How do you get a small helical protein to grip a surface that is partly greasy and partly charged? That is the problem posed by this site on mannose-6-phosphate isomerase from Candidatus Uhrbacteria, where strands and loops present leucines, valines and a phenylalanine alongside acids and arginines.

The target sequence: MNETTPINIRPWGRYDILETGVAHQVKRITVEPHYRLSLQFHHFRVEHWIVVSGQGLMTLVDQEFQINPGSYVCVPVETLHRVECISDEPLVFIEVWTGSLLNENDIVRVQDDYARVASSSSCSHESY

The starting design, an 83-residue minibinder: SEEEEAARILEEIIAVISEFGKLIAERLKQNDLEGAERRIRILIRYLRFQAKRAKSPKTRELAEKEVKLWEKLLEEVIERRKQ

Everything here, structures and binding outcomes alike, is computed rather than measured in the lab. Each mutation is made on the working design, meaning the best one so far.

Problem: Glu11, in the binder's first helix, only grazes the target's Gln111. Would tyrosine in place of Glu11 be a step backward?

Solution: No, the prediction is more like standing still. The tyrosine finds no lasting partner, which suggests that this position is too peripheral to matter much. The working design keeps Glu11.

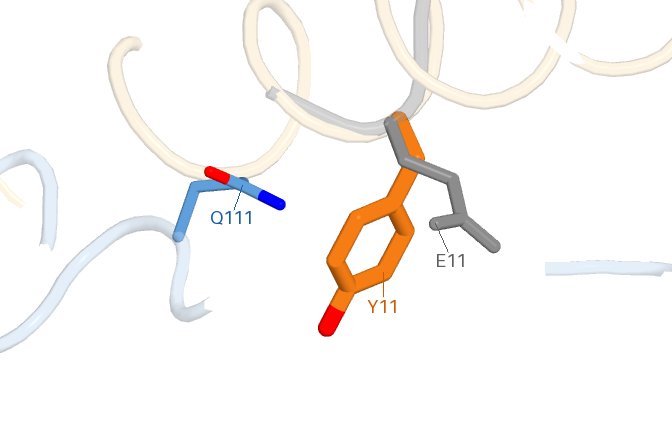
Tyrosine (orange) in place of Glu11 (gray), with the target's Gln111 in blue. Each close-up shows one of several predicted models, with close polar atoms joined by dashes; the text goes by what most predictions agree on, which may be fewer bonds.

Problem: Leu23, further along the first helix, rests against the target's Phe41 and Glu78. Would phenylalanine in place of Leu23 make binding worse or better?

Solution: Worse, by prediction. The ring keeps both neighbors and reaches the target's His43, but the binder's Ala15, Val16 and Glu19 lose touch with the target's Val110, Leu80 and Phe41, respectively. The extra bulk may prop the helix away from the surface. Leu23 stays.

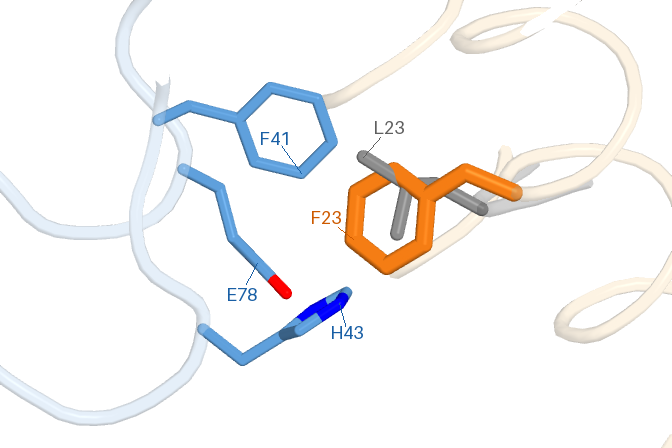
Phenylalanine in place of Leu23, with the target's Phe41, His43 and Glu78.

Problem: Phe20, in the first helix, lies against the target's Phe41 and Leu80. Could you tell me whether tyrosine in place of Phe20 improves affinity?

Solution: Yes, predicted affinity improves. The ring holds its hydrophobic contacts, while the new hydroxyl hydrogen-bonds to the target's backbone at Glu78 and Leu80. Loops often leave backbone groups free to pair, and satisfying them probably explains the gain. Tyr20 joins the working design.

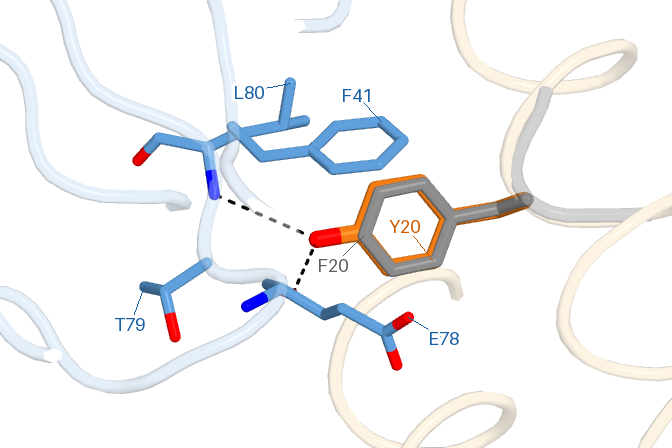
Tyrosine in place of Phe20, with the target's Phe41, Glu78, Thr79 and Leu80.

Problem: Leu69, in the binder's third helix, has no consistent contact with the target. Would lysine in place of Leu69 leave it binding any differently?

Solution: Yes, it is predicted to bind more strongly. The lysine does not engage the target either, so the contacts leave this gain unexplained. Lys69 is carried forward.

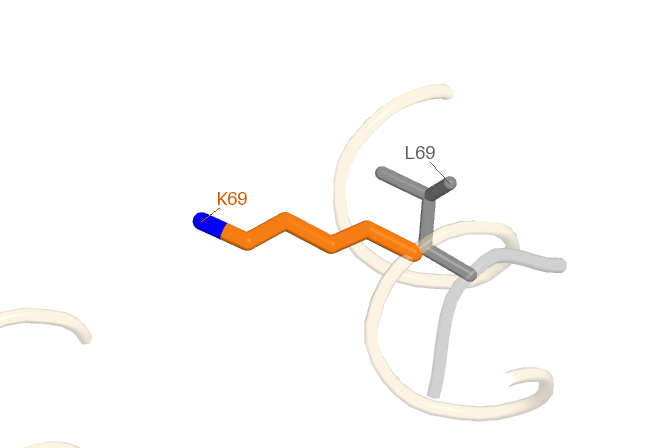
Lysine in place of Leu69, with no target residue near enough to draw.

Problem: Lys55 sits in a binder loop, without a regular partner on the target. How does a design with arginine in place of Lys55 fare?

Solution: It is predicted to fare about equally. Arginine keeps the positive charge and also stays out of the interface, so there is presumably little for the target to notice. Lys55 remains.

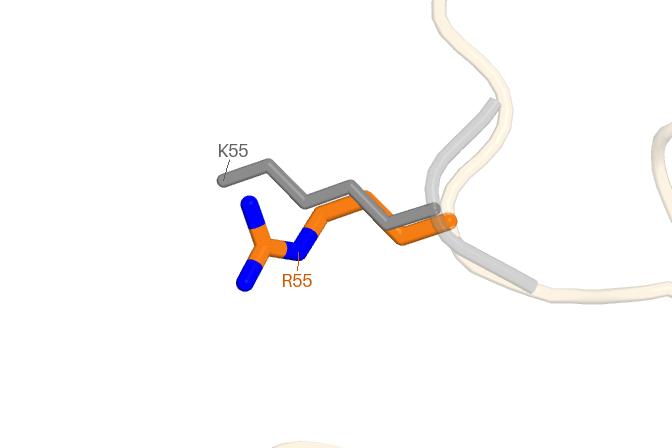
Arginine in place of Lys55, with no target residue within drawing range.

Problem: Phe49, in the second helix, leans on the target's Asp62 and Glu64. Is tryptophan in place of Phe49 something I'd regret ordering?

Solution: Not really; predicted binding is essentially unchanged. Tryptophan keeps those contacts, reaches the target's Thr59 and hydrogen-bonds to the backbone of its Asp62. The additions bring no clear benefit, perhaps because water serves this polar patch just as well. Phe49 is kept.

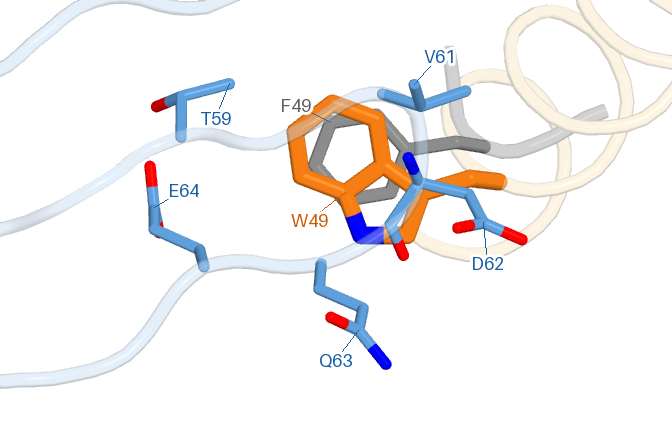
Tryptophan in place of Phe49, with the target's Thr59, Val61, Asp62, Gln63 and Glu64.

Problem: Glu12, in the first helix, touches the target's Leu39 and Gln111 and forms a salt bridge with its Arg82. Would leucine in place of Glu12 be a step backward?

Solution: Yes, modelled binding worsens. Leucine still meets the target's Leu39 and Gln111 and adds Val110, but it cannot pair with arginine. The extra hydrophobic contact apparently fails to repay the lost charge, and Glu12 stays.

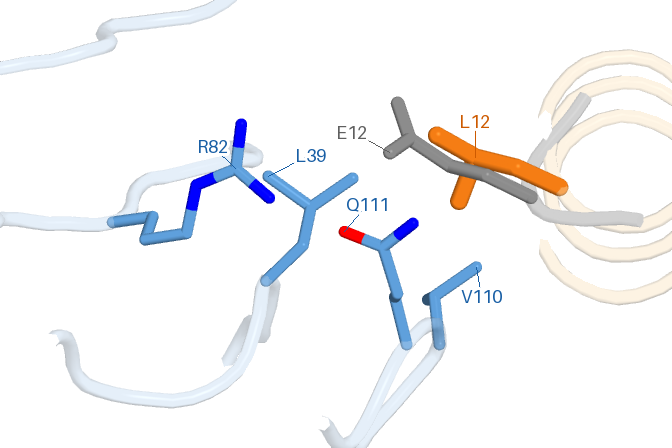
Leucine in place of Glu12, with the target's Leu39, Arg82, Val110 and Gln111.

Problem: Arg45, in the second helix, lies along the target's Val61 and Asp62, making a salt bridge with the latter. Hypothetically, would glutamate in place of Arg45 make binding worse or better?

Solution: Worse, according to the prediction. The glutamate still touches the target's Asp62 but no longer its Val61. An attractive pair has become two neighboring negative charges, a likely source of the loss. Arg45 is retained.

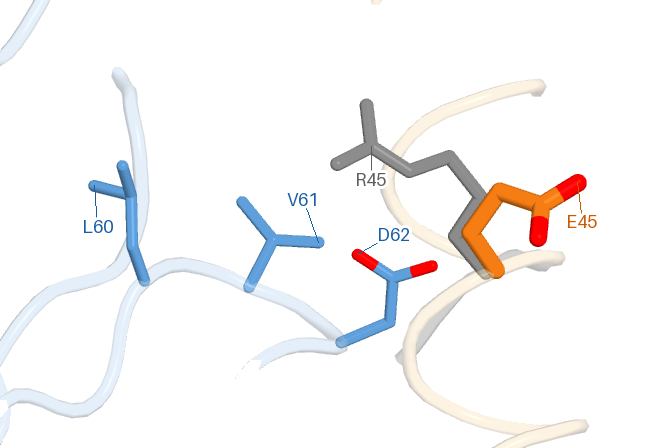
Glutamate in place of Arg45, with the target's Leu60, Val61 and Asp62.

Problem: The binder's Tyr20 sits against the target's Phe41 and Leu80 and hydrogen-bonds to the backbone of its Glu78 and Leu80. Does alanine in place of Tyr20 improve affinity?

Solution: No, predicted affinity drops steeply. Alanine makes no sustained contact, and the binder's Glu19 also parts from the target's Phe41. Removing ring and hydroxyl together probably takes away an anchor of the interface. Tyr20 stays.

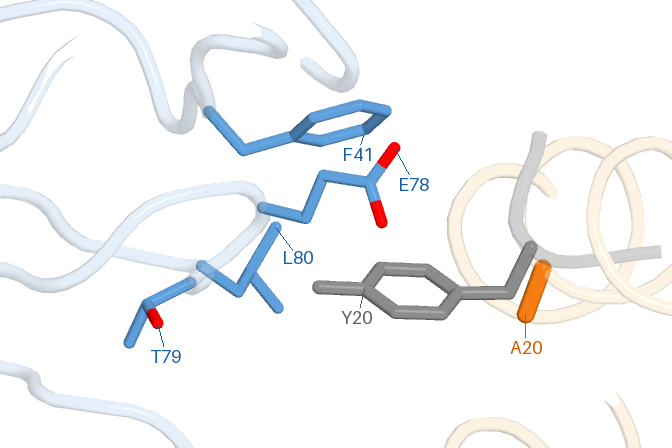
Alanine in place of Tyr20, with the target's Phe41, Glu78, Thr79 and Leu80.

Problem: Tyr46, in the second helix, contacts the target's Leu80. Would a design with leucine in place of Tyr46 bind any differently from the working design?

Solution: Yes, more weakly in the model. Leucine touches the target's Val61 and Leu80, and the binder's Arg38 gains a hydrogen bond to the target's Thr79. However, the binder's Val16 and Tyr20 no longer nestle against Leu80, and its Arg53 loses a salt bridge to the target's Glu64. The larger ring may help seat both helices, and Tyr46 is kept.

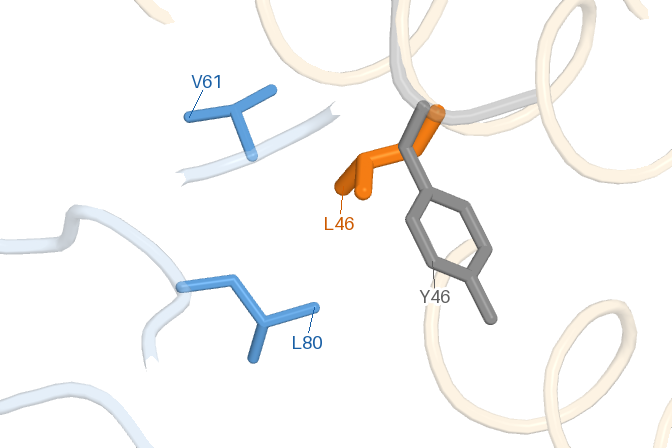
Leucine in place of Tyr46, with the target's Val61 and Leu80.

Problem: The binder's Arg45 reaches across the target's Val61 and pairs with its Asp62. How does valine in place of Arg45 fare?

Solution: It is predicted to fare worse. Valine touches Asp62 but gives up the salt bridge and the Val61 contact. Since a neutral residue also falls short, arginine's charge and reach probably contribute something beyond avoiding repulsion. Arg45 remains.

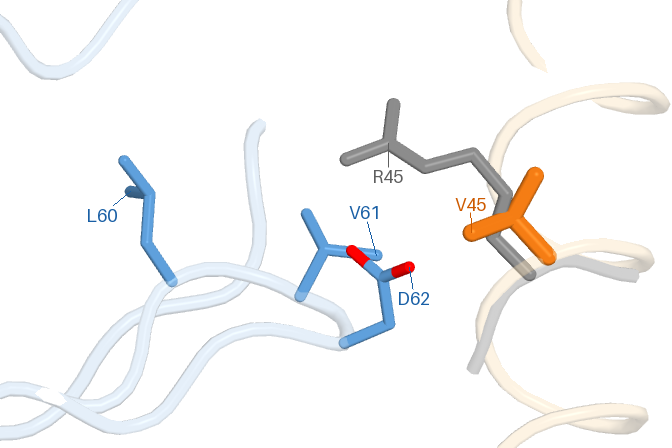
Valine in place of Arg45, with the target's Leu60, Val61 and Asp62.

Problem: Val16, in the first helix, is tucked against the target's Leu80 and Val110. Would I regret ordering glutamine in place of Val16?

Solution: Probably; predicted binding gets far worse. The binder can no longer be placed reliably on the target, so there are no new contacts to interpret. A longer, polar side chain is plausibly a poor match for these hydrophobic neighbors. Val16 stays.

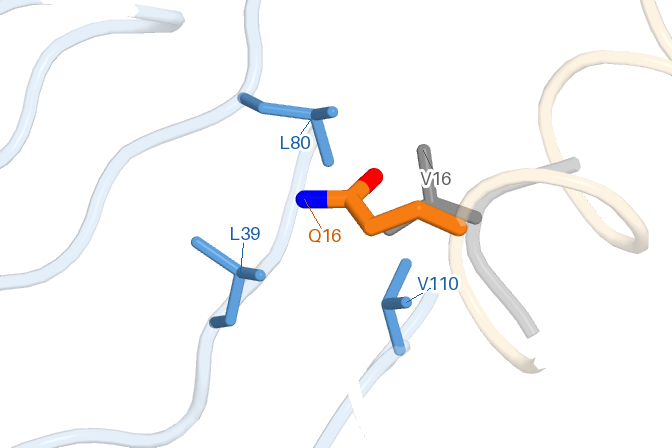
Glutamine in place of Val16, with the target's Leu39, Leu80 and Val110.

Problem: The binder's Tyr20 meets the target's Phe41 and Leu80 with its ring, and the backbone of Glu78 and Leu80 with its hydroxyl. Would phenylalanine in place of Tyr20 be a step backward?

Solution: Yes, computed binding worsens greatly. The ring contacts survive but the hydrogen bonds vanish, pointing to the hydroxyl as the important difference. The loss is larger than the earlier gain from the opposite mutation. Lys69 is now present, though the contacts do not explain the asymmetry. Tyr20 is retained.

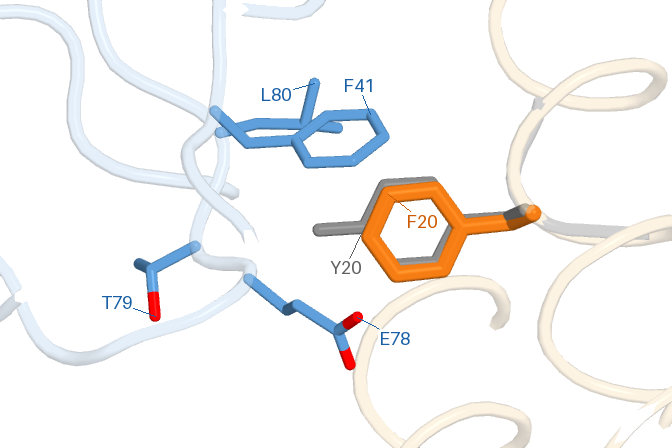
Phenylalanine in place of Tyr20, with the target's Phe41, Glu78, Thr79 and Leu80.

Problem: The binder's Phe49 lies over the target's Asp62 and Glu64. Would tyrosine in place of Phe49 make binding worse or better?

Solution: Neither, as predicted here. Tyrosine keeps both contacts and adds a hydrogen bond to Glu64. As with tryptophan, the new bond may merely replace one to water, leaving the three aromatic residues roughly equivalent. The working design keeps Phe49.

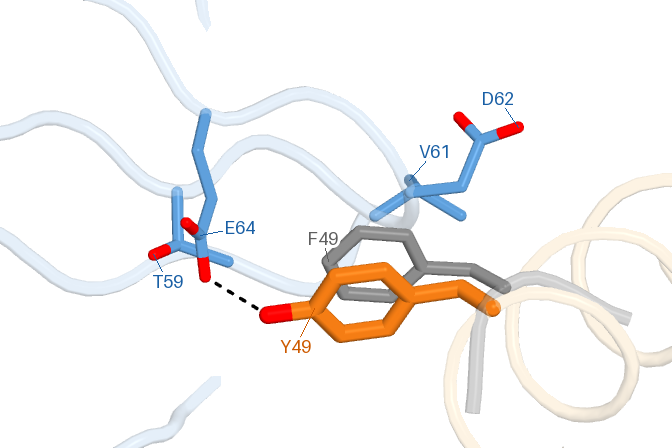
Tyrosine in place of Phe49, with the target's Thr59, Val61, Asp62 and Glu64.

Problem: Arg53, in the second helix, forms a salt bridge with the target's Glu64. Can you tell me whether histidine in place of Arg53 improves affinity?

Solution: No, predicted affinity holds about steady. Histidine loses the bridge and finds no lasting substitute. That pairing seems to be worth little, as is common for salt bridges exposed to water. Arg53 stays.

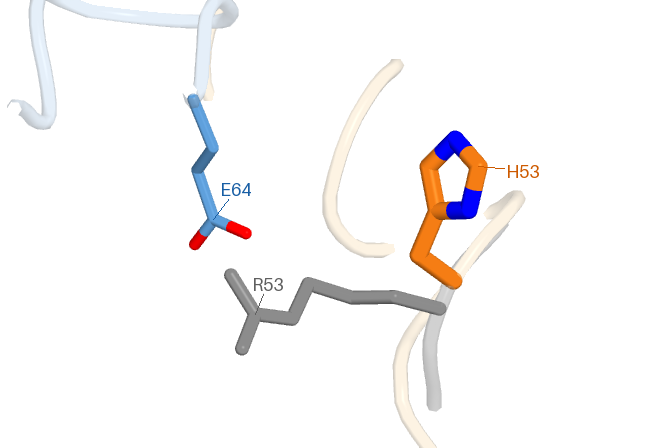
Histidine in place of Arg53, with the target's Glu64.

Problem: The binder's Val16 touches the target's Leu80 and Val110. Would tryptophan in place of Val16 leave the design binding any differently?

Solution: Yes, it is expected to bind far more weakly. No trustworthy arrangement of the complex emerges. Tryptophan is hydrophobic but much larger than valine, so together with the glutamine result this suggests a snug space suited to a small nonpolar residue. Val16 remains.

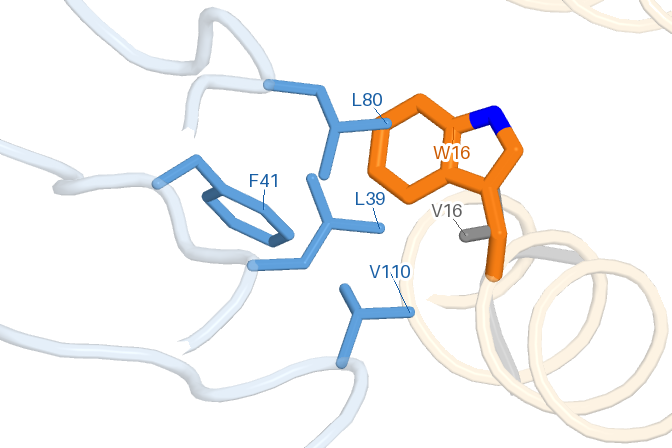
Tryptophan in place of Val16, with the target's Leu39, Phe41, Leu80 and Val110.

Problem: The binder's Leu23 adjoins the target's Phe41 and Glu78. How does arginine in place of Leu23 compare with the working design?

Solution: It fares worse in the prediction. Rather than pairing with Glu78, arginine leaves both neighbors for the target's His43, and the binder's Arg27 loses its own salt bridge to Glu78. Like phenylalanine, it may simply be too large for the space that leucine fills. Leu23 is kept.

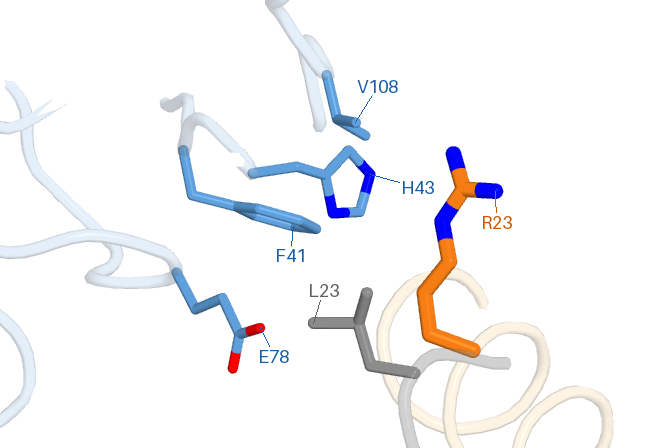
Arginine in place of Leu23, with the target's Phe41, His43, Glu78 and Val108.

Problem: Ala15, in the first helix, sits against the target's Val110. Is asparagine in place of Ala15 an order I'd regret?

Solution: No, it improves predicted binding. Asparagine preserves the contact and adds a hydrogen bond to the backbone of Val110. Its short amide side chain seems to have just the reach needed to pair with this strand. Asn15 enters the working design.

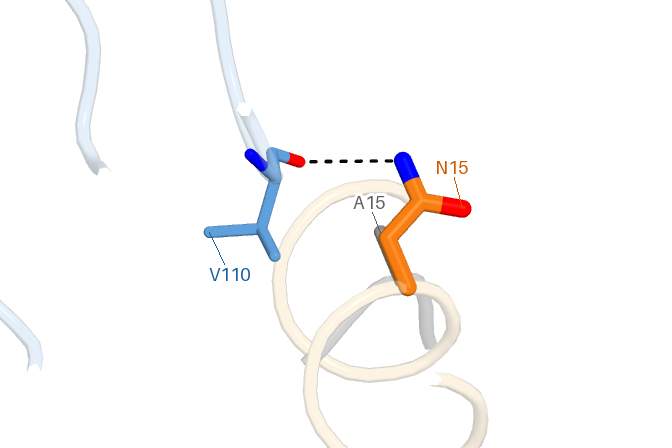
Asparagine in place of Ala15, with the target's Val110.

Problem: In the current working design, Glu12 touches the target's Leu39 and Gln111, though its salt bridge to the target's Arg82 is no longer seen. Would lysine in place of Glu12 be a step backward?

Solution: Yes, predicted binding worsens sharply. Lysine keeps both contacts but brings a positive charge close to Arg82. Repulsion would explain why it costs more than neutral leucine did. Glu12 stays.

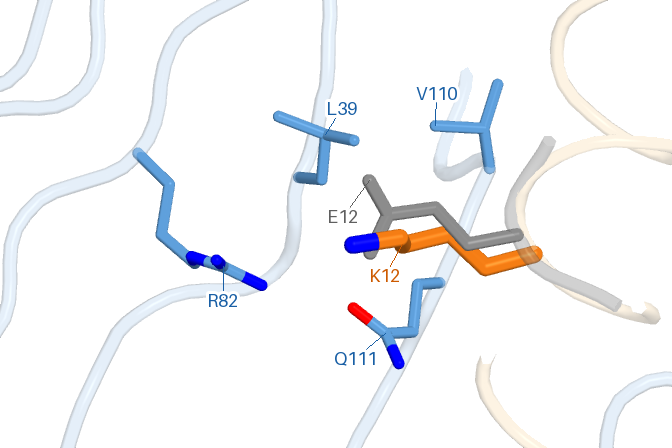
Lysine in place of Glu12, with the target's Leu39, Arg82, Val110 and Gln111.

The best design overall carries asparagine in place of Ala15, tyrosine in place of Phe20 and lysine in place of Leu69. It is predicted to bind far better than the starting design, and its interface is modelled with confidence.

Its sequence: SEEEEAARILEEIINVISEYGKLIAERLKQNDLEGAERRIRILIRYLRFQAKRAKSPKTRELAEKEVKKWEKLLEEVIERRKQ

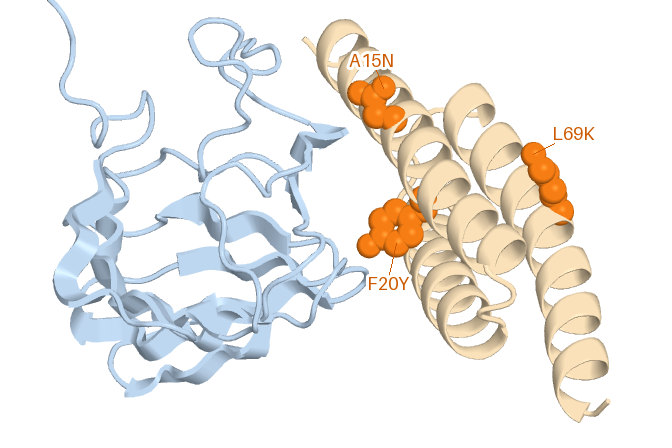
The whole final complex, with the target in pale blue, the binder in pale orange and the side chains that differ from the start as orange spheres.

So what does this target want from a binder? The predictions favor a close fit over its Phe41, Leu80 and Val110, reinforced by hydrogen bonds to its backbone. On the binder's first helix, that means a small hydrophobic valine at 16, a tyrosine with both ring and hydroxyl at 20, a medium-sized leucine at 23 and an asparagine at 15. On the second helix, tyrosine is preferred to leucine at 46.

They also favor complementary charges: glutamate at binder position 12, near the target's Arg82, and arginine at 45, against the target's Asp62. Lysine at binder position 69 helps for reasons the contacts do not reveal. Binder positions 11, 49, 53 and 55 tolerate the mutations tried, and 49 shows that an added hydrogen bond need not be a gain.

The choices to avoid, going by the predictions, are long polar or bulky side chains at 16, larger ones at 23, loss of the hydroxyl at 20, and removal or reversal of the charge at 12 or 45.